Antibody recognition of a helical face on an adenine-specific DNA methyltransferase

A tryptophan is the most distinctive residue of this site: a broad aromatic side chain on a helix, with a phenylalanine, a proline, an alanine and a leucine nearby. Acidic residues and an arginine lie around this greasy patch, so a binder meets both nonpolar surface and charge. The target is a site-specific, adenine-specific DNA methyltransferase from Bradyrhizobium, or perhaps one domain of it; such enzymes add methyl groups to adenines in DNA.

Target sequence: MTNTDLIEQSFAIAWSVLERTGELGEPNWSANFLLDEIIERFRCGERRRLVLSNYAIDAYRRQPIKLVS

The binder is an antibody Fv, a heavy-chain and a light-chain variable domain, each numbered sequentially from its first residue.

Starting design: VH: QVQLQESGPGLVKPSETLSLTCTVSGYPIKRGDLWGWIRQPPGKGLEWIGSILGREITEYNPSLKTRVTISVDTSKNQFSLKLSSVTAADTAVYYCARIRRVFSFKLSRLIAVLEIWGQGTMVTVSS VL: QSALTQPPSASGSPGQSVTISCTGTSSDVGLINALSWYQQHPGKAPKLMIYEVSKRHSGVPDRFSGSKSGNTASLTVSGLQAEDEADYYCSSSLNLLTWVFGGGTKLTVL

Co-folded model of the target and the binder:
């Protein structure tokens, strides 16, 4: 599994969780936010898929206003 | 508006390293950005060389992987290509490109497009 | 070899329509579902025309359209004009960082 595969799989988990809970705002902003958070944690040395996805979910939930339009 | 310009030697000797730089204008390179290199031998089709996400995550064409390195220098607002041990088969026009992440509602994921291309630079490998 | 196959040439008369195909050589449906089309005039860089099968990039005339059926994507150019004479490449990203191009199709306007 490549580093790109790990990042994309971590994104898919985070997206699925937030979609099921109805928490997603504007899709393009939300997708880019989640991916950027995963990349940042990856750069800090994290390689566990579920830890990366949970990091992104937690970061997303801490945003007071999701970007719309 | 974002503009890309390739620069580097137009002539490289066999067995040496081809080194190109892409200068990004009108947009500061950010940590989550995607950049790519594509080449086109004279009269031939387009061939993807490699891509970089941020500064750490790279993917390379398997046919070139052992010889290629892509890097980003945010202080100069540039990204670079090095291709080692060149032969005449590496003679081509080399393009740099900005890859845009686009959310696909249908696929429920980010996809990528080569949105902005440099004008290209010809590199000839010859003695 | 290339996972995307295009005919080497296509032609049409001014005002007519022409369709260029791009067929995946694998069973990976994701390859065709994320397919893009690029136009390249001689001596110029490629230009993004269509992405995600059928979405036109900004500034692309609506006479350029994309579609798919099964494992084949198609670019249709209607109302052909002399300036449409160019090479056309299909391309897809297997993921955000990995790319494949078709062999290209030379479109001639008769």
């Amino acid at each position: 599994m490549t580093n790109t595969d790990l990042i994309e799989q971590s994104f898919a988990i985070a997206w699925s969780v937030l979609e099921r809970t109805g928490e997603l705002g504007e899709p393009n902003w939300s997708a880019n936010f989640l991916l950027d958070e995963i990349i940042e944690r990856f750069r800090c040395g994290e390689r566990r898929r579920l830890v990366l996805s949970n990091y992104a979910i937690d970061a997303y939930r801490r945003q007071p206003i999701k970007l719309v339009s | 508006q974002v503009q890309l310009q390739e620069s580097g030697p137009g002539l490289v000797k066999p067995s040496e390293t081809l080194s190109l730089t892409c200068t990004v204008s009108g947009y500061p390179i950010k940590r989550g950005d995607l950049w790519g290199w594509i080449r086109q031998p004279p009269g031939k089709g387009l061939e993807w060389i490699g891509s970089i996400l941020g500064r750490e995550i790279t993917e390379y064409n398997p046919s070139l992987k052992t010889r290629v390195t892509i890097s980003v220098d945010t202080s100069k607002n540039q990204f670079s290509l090095k291709l080692s041990s060149v032969t005449a088969a590496d003679t081509a026009v080399y393009y740099c490109a900005r890859i845009r992440r686009v959310f696909s509602f249908k696929l429920s994921r980010l996809i990528a497009v080569l949105e902005i291309w440099g004008q290209g630079t010809m590199v000839t490998v010859s003695s | 070899q290339s996972a995307l196959t295009q005919p080497p040439s296509a032609s049409g008369s001014p005002g007519q329509s022409v369709t260029i195909s791009c067929t995946g050589t694998s069973s990976d449906v994701g390859l065709i579902n994320a397919l893009s089309w690029y136009q390249q005039h001689p001596g110029k860089a490629p230009k993004l025309m269509i992405y995600e099968v059928s979405k036109r990039h900004s500034g692309v005339p609506d006479r350029f359209s994309g579609s798919k059926s099964g494992n084949t994507a198609s670019l249709t150019v209607s109302g052909l004009q002399a300036e449409d004479e160019a090479d056309y490449y299909c391309s897809s990203s297997l993921n955000l960082l990995t790319w494949v191009f078709g062999g290209g199709t030379k479109l001639t306007v008769l």

The tryptophan is the target's Trp15, and its neighbors include Phe11, Pro27, Ala31 and Leu35. Glu8, Glu19, Asp36 and Glu40 supply negative charge, Arg43 positive. The antibody reaches them through its CDR loops. Every structure and outcome here is calculated, not measured, and whether any of these antibodies really binds is unknown. Each trial is compared with the reference, the best design so far, which at first is the starting design.

Trial 1 makes the heavy-chain mutation S108D, in CDR-H3. It is predicted to be tolerated, with no real change, and the reference stays as it is. Ser108 has no steady contact with the target. Asp108 comes close to the target's Glu19, and two negative charges offer each other no attraction, which may be why nothing is gained.

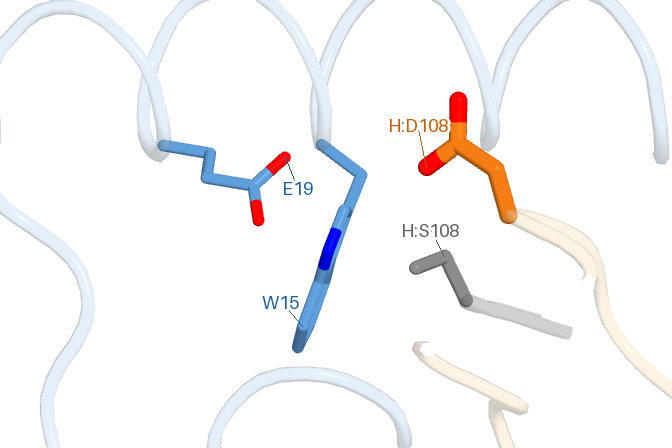
Close-up of heavy-chain S108D, with the old side chain gray, the new one orange, and the target's Trp15 and Glu19 blue. Only one of the repeated predictions is pictured each time, with dashes for its possible hydrogen bonds; the discussion ignores those that don't recur across predictions.

Trial 2 makes the light-chain mutation L35I, in CDR-L1. The calculation neither favors nor disfavors it, and the reference is kept. Neither Leu35 nor Ile35 of the light chain steadily touches the target, and the two side chains are alike in size and greasiness, so a neutral result is unsurprising.

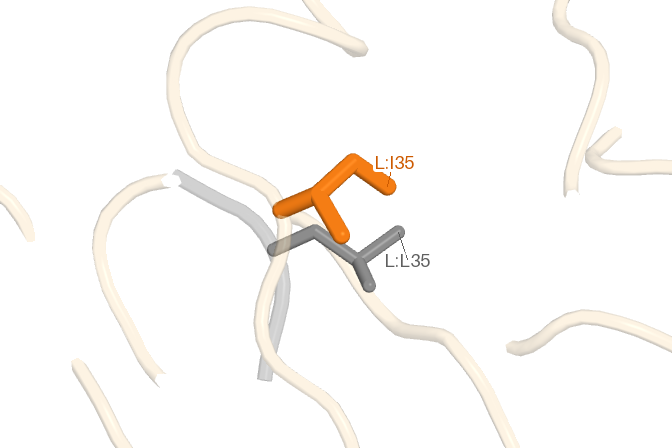
Close-up of light-chain L35I, with no target residue close enough to be drawn.

Trial 3 makes the heavy-chain mutation R101V, in CDR-H3. Predicted binding is about the same, so the reference keeps Arg101. That arginine hydrogen-bonds to the target's Asn32, packs against Leu35 and forms a salt bridge with Asp36; Val101 holds none of these. Heavy-chain Arg31, however, gains a salt bridge with Asp36 and packs against Glu40, which may make up for the loss.

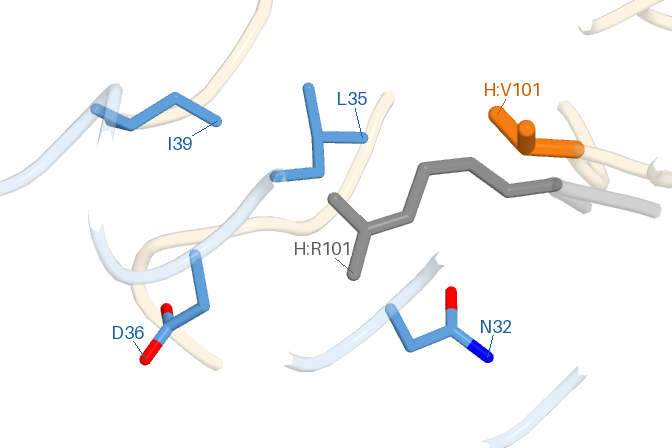
Close-up of heavy-chain R101V near the target's Asn32, Leu35, Asp36 and Ile39.

Trial 4 combines two heavy-chain mutations, I57V + V102I, in CDR-H2 and CDR-H3. The pair is predicted to be tolerated without benefit, and the reference is unchanged. Ile57 packs against the target's Ile7 and Phe42, while Val57 packs against Asn3 and Phe42. Residue 102 has at most a marginal contact with Asn28 before, and none that is steady after. Heavy-chain Phe103 also gains packing on Phe11. All the swapped side chains are nonpolar, which may explain the small effect.

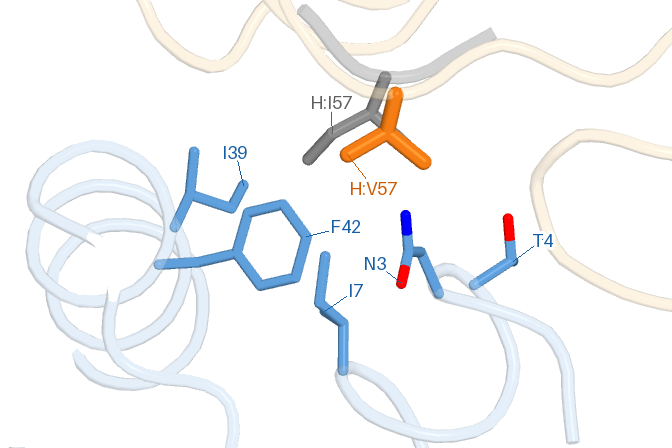
Close-up of heavy-chain I57V near the target's Asn3, Thr4, Ile7, Ile39 and Phe42.

Trial 5 makes the light-chain mutation L96K, in CDR-L3. A large predicted loss follows, and the reference keeps Leu96. In the reference, Leu96 packs against the target's Leu35, and its backbone hydrogen-bonds to Glu8. With Lys96 the model settles on no reliable placement, so its contacts cannot be read. A likely reason is that a charged side chain is a poor substitute for a greasy one beside Leu35.

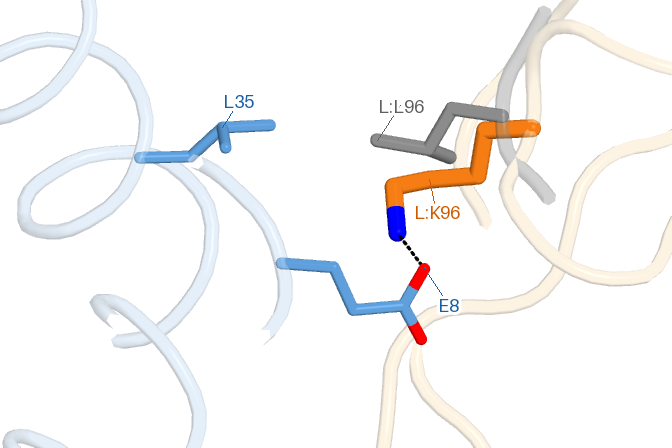
Close-up of light-chain L96K near the target's Glu8 and Leu35.

Trial 6 makes the heavy-chain mutation S108R, in CDR-H3. It is predicted to strengthen binding, a plain gain, and the design carrying Arg108 becomes the reference. Where Ser108 has no steady contact, Arg108 forms a salt bridge with the target's Glu19. Opposite charges attract, and that probably accounts for the improvement.

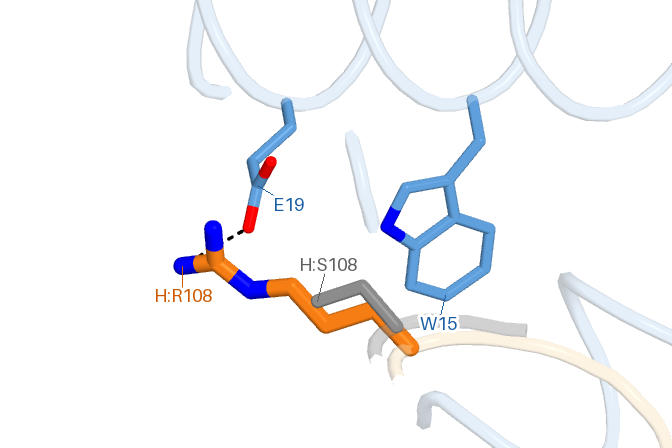
Close-up of heavy-chain S108R near the target's Trp15 and Glu19.

Trial 7 makes the heavy-chain mutation F103R, in CDR-H3. The calculation strongly disfavors it, and the reference keeps Phe103. Phe103 packs against the target's Trp15, Pro27, Asn28 and Ala31. Arg103 packs only against Phe11 and Trp15, and heavy-chain Leu110 loses its packing on Ala31. Light-chain Asn95 gains a hydrogen bond to Asp5, evidently not enough to compensate. A charged side chain probably suits this largely nonpolar pocket badly.

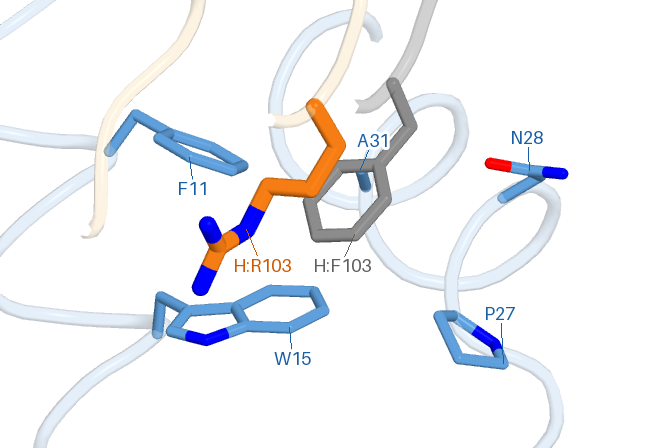
Close-up of heavy-chain F103R near the target's Phe11, Trp15, Pro27, Asn28 and Ala31.

Trial 8 makes the heavy-chain mutation E59Y, in CDR-H2. It is predicted to bind more weakly, and Glu59 stays in the reference. Glu59 hydrogen-bonds to the target's Thr2 and Thr4 and packs against Thr4, whereas Tyr59 makes no steady contact. The bulk of the aromatic ring may be the difficulty.

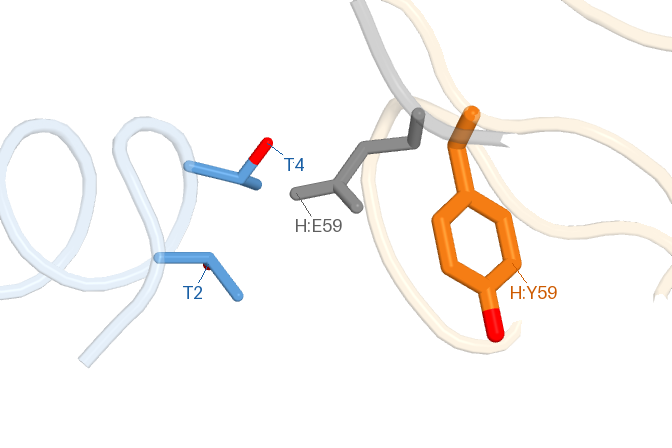
Close-up of heavy-chain E59Y near the target's Thr2 and Thr4.

Trial 9 combines two heavy-chain mutations, R101G + F103L, both in CDR-H3. Together they bring a large predicted loss, and the reference is retained. Arg101 bonds with the target's Asn32 and Asp36, and Phe103 fills the space around Trp15 and Pro27. The model finds no trustworthy placement for Gly101 or Leu103. Both replacements are smaller, which may leave the site poorly filled, but the trial cannot say which one matters more.

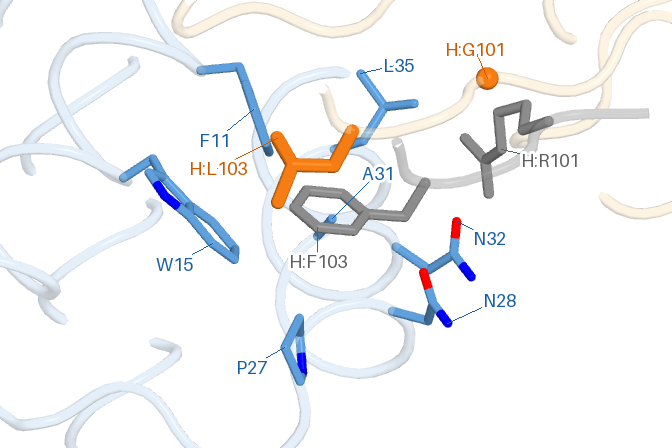
Close-up of heavy-chain R101G + F103L near the target's Phe11, Trp15, Pro27, Asn28, Ala31, Asn32 and Leu35.

Trial 10 makes the light-chain mutation N95H, in CDR-L3. The prediction is weaker binding, and the reference keeps Asn95. Asn95 packs against the target's Thr4; His95 turns instead to Glu8, packing and hydrogen-bonding there. Meanwhile heavy-chain Glu56 loses its packing on Arg43, and heavy-chain Phe103 its packing on Asn28. The new polar contact apparently does not repay those losses.

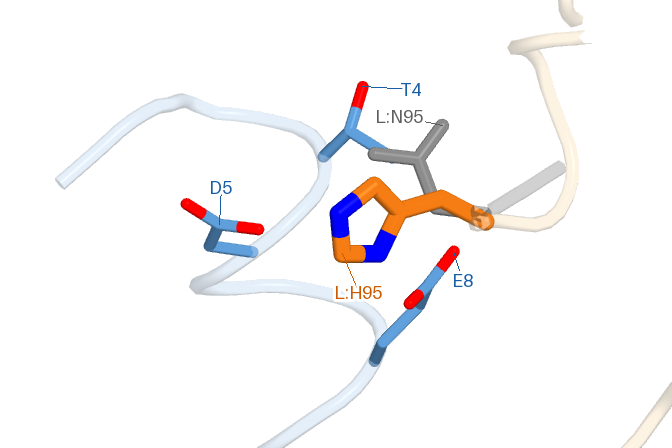
Close-up of light-chain N95H near the target's Thr4, Asp5 and Glu8.

Trial 11 makes the heavy-chain mutation R108Y, in CDR-H3. A predicted loss results, and Arg108 remains in the reference. Tyr108 packs against the target's Trp15 and Glu19 and hydrogen-bonds to Glu19, but it carries no positive charge to replace the salt bridge of Arg108. That is the likely reason, though heavy-chain Phe103 also loses its packing on Pro27 and Asn28.

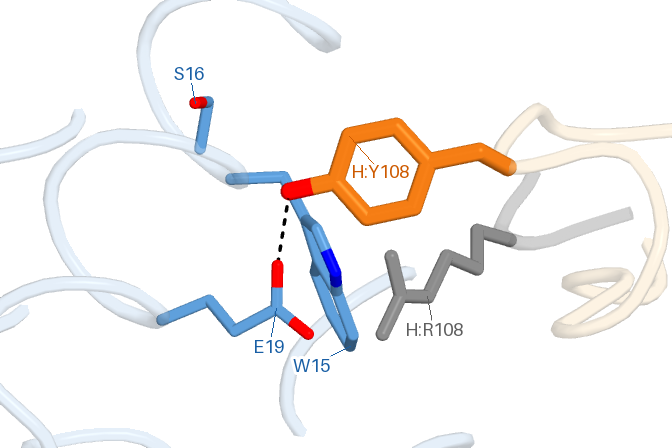
Close-up of heavy-chain R108Y near the target's Trp15, Ser16 and Glu19.

Trial 12 combines two heavy-chain mutations, L53Y + L110I, in CDR-H2 and CDR-H3. The pair is predicted to weaken binding, and the reference does not change. Tyr53 keeps the packing of Leu53 on the target's Ile39 and adds packing on Leu35 and a hydrogen bond to Asp36. Ile110 keeps Leu35 but exchanges Ala31 for Phe11. Elsewhere, heavy-chain Phe103 loses Asn28 and light-chain Leu97 loses Thr4. These contacts do not settle the cause, nor which mutation is responsible.

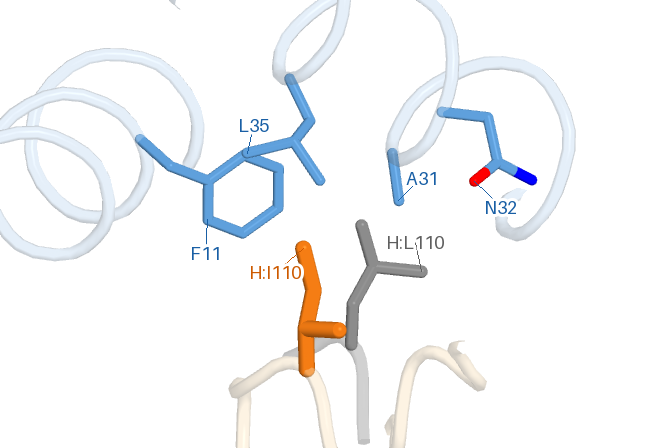
Close-up of heavy-chain L110I near the target's Phe11, Ala31, Asn32 and Leu35.

Trial 13 makes the heavy-chain mutation E56I, in CDR-H2. The calculation favors it, a plain gain, and Ile56 enters the reference. In the reference before this change, Glu56 packs against the target's Arg43. Ile56 does so too and adds packing on Phe42, a nonpolar match that may help.

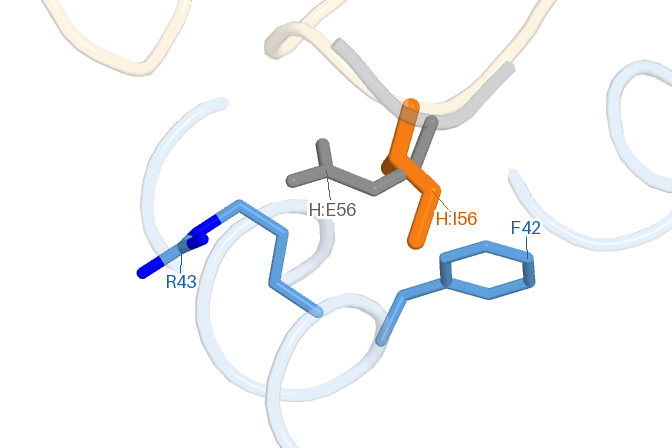
Close-up of heavy-chain E56I near the target's Phe42 and Arg43.

Trial 14 combines heavy-chain L53I, in CDR-H2, with light-chain L31I, in CDR-L1. Predicted binding is essentially level, and the reference stands. Ile53 packs against the target's Ile39 just as Leu53 does, and light-chain residue 31 has no steady contact either way. Heavy-chain Ile57 gains packing on Asn3. Exchanging one greasy side chain for another of the same size plausibly changes little.

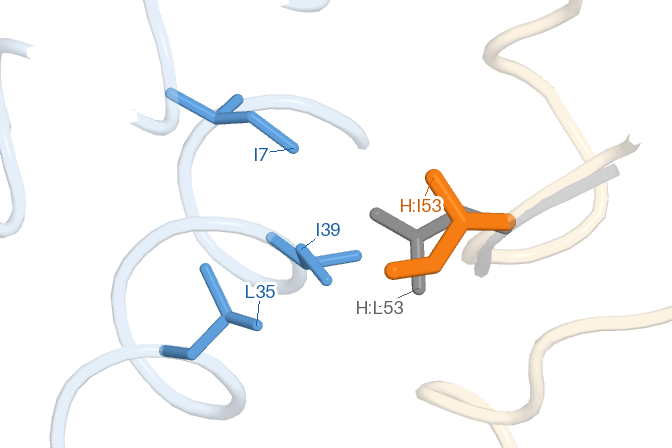
Close-up of heavy-chain L53I near the target's Ile7, Leu35 and Ile39.

Trial 15 combines heavy-chain R55G, in CDR-H2, with light-chain W99T, in CDR-L3. The pair is predicted to be advantageous, a plain gain, and both mutations join the reference. Arg55 sits close to the target's Arg43, like charge near like charge, and Gly55 removes that. Light-chain residue 99 has no steady contact before or after. Heavy-chain Ile57 gains packing on Asn3, and Arg101 gains hydrogen bonds to Asn32 through both its backbone and its side chain. Relief of repulsion is a plausible reason, but the two mutations are not separated.

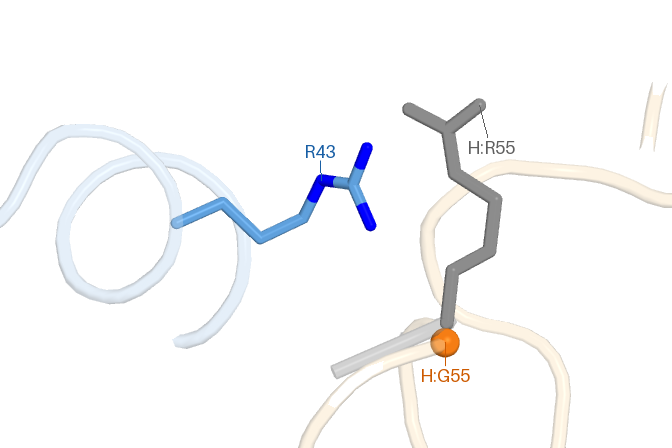
Close-up of heavy-chain R55G near the target's Arg43.

Trial 16 makes the heavy-chain mutation I56E, in CDR-H2. It is predicted to be tolerated, about equal to the reference, which keeps Ile56. Glu56 gives up the target's Phe42 but forms a salt bridge with Arg43, and heavy-chain Arg31 gains packing on Glu40. Charge pairing may here balance the lost nonpolar contact.

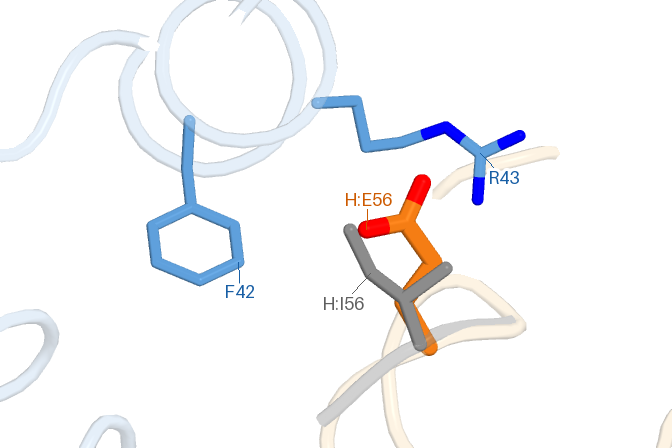
Close-up of heavy-chain I56E near the target's Phe42 and Arg43.

Trial 17 makes the heavy-chain mutation E59L, in CDR-H2. No real change is predicted, and the reference keeps Glu59. Glu59 hydrogen-bonds to the target's Thr4 and packs against it, while Leu59 has only a marginal contact there. The contacts alone would suggest a loss, so they do not explain the neutral result.

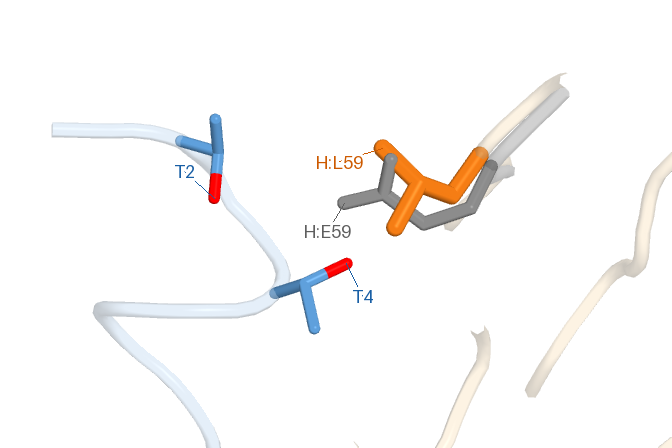
Close-up of heavy-chain E59L near the target's Thr2 and Thr4.

The overall best is therefore the reference from trial 15: the starting design with heavy-chain S108R + E56I + R55G and light-chain W99T. It is predicted to bind far better than the starting design, through a confidently modelled interface.

Final design: VH: QVQLQESGPGLVKPSETLSLTCTVSGYPIKRGDLWGWIRQPPGKGLEWIGSILGGIITEYNPSLKTRVTISVDTSKNQFSLKLSSVTAADTAVYYCARIRRVFSFKLRRLIAVLEIWGQGTMVTVSS VL: QSALTQPPSASGSPGQSVTISCTGTSSDVGLINALSWYQQHPGKAPKLMIYEVSKRHSGVPDRFSGSKSGNTASLTVSGLQAEDEADYYCSSSLNLLTTVFGGGTKLTVL

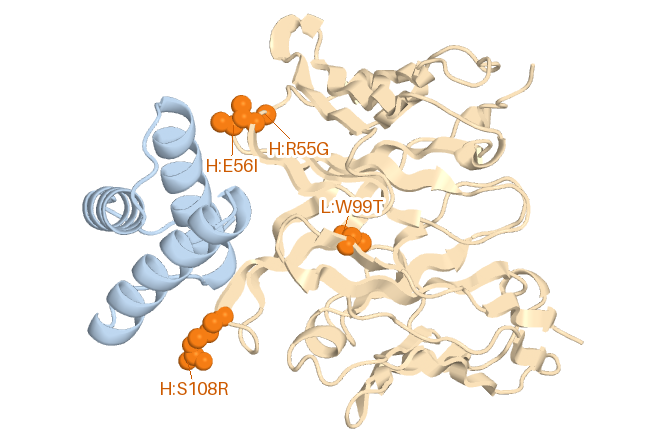
The whole final complex, with the target pale blue, the binder pale orange, and the side chains that differ from the start shown as orange spheres.

What the predictions favor is a greasy center with well-placed charge around it. At the center, heavy-chain residue 103 should be a large aromatic: Phe103 packs among Phe11, Trp15, Pro27 and Ala31, arginine is heavily penalized, and leucine fares badly in company with R101G. Light-chain residue 96 should stay nonpolar beside Leu35, and lysine is to be avoided. Heavy-chain residue 53 accepts leucine or isoleucine against Ile39; tyrosine there is tested only together with L110I, and that pair loses.

At the edge, heavy-chain residue 108 wants a positive charge facing Glu19; aspartate brings no gain over serine, and tyrosine falls short of arginine. Heavy-chain Arg101 binds Asn32 and Asp36 in the final model, yet valine is tolerated in an early trial, so its necessity is uncertain. Near Arg43, residue 56 can be isoleucine or glutamate in the final setting, and avoiding a positive charge at residue 55 looks sensible, though that evidence comes from a paired change. Beside Thr4, light-chain Asn95 is preferred to histidine, and heavy-chain residue 59 accepts glutamate or leucine but not the bulkier tyrosine.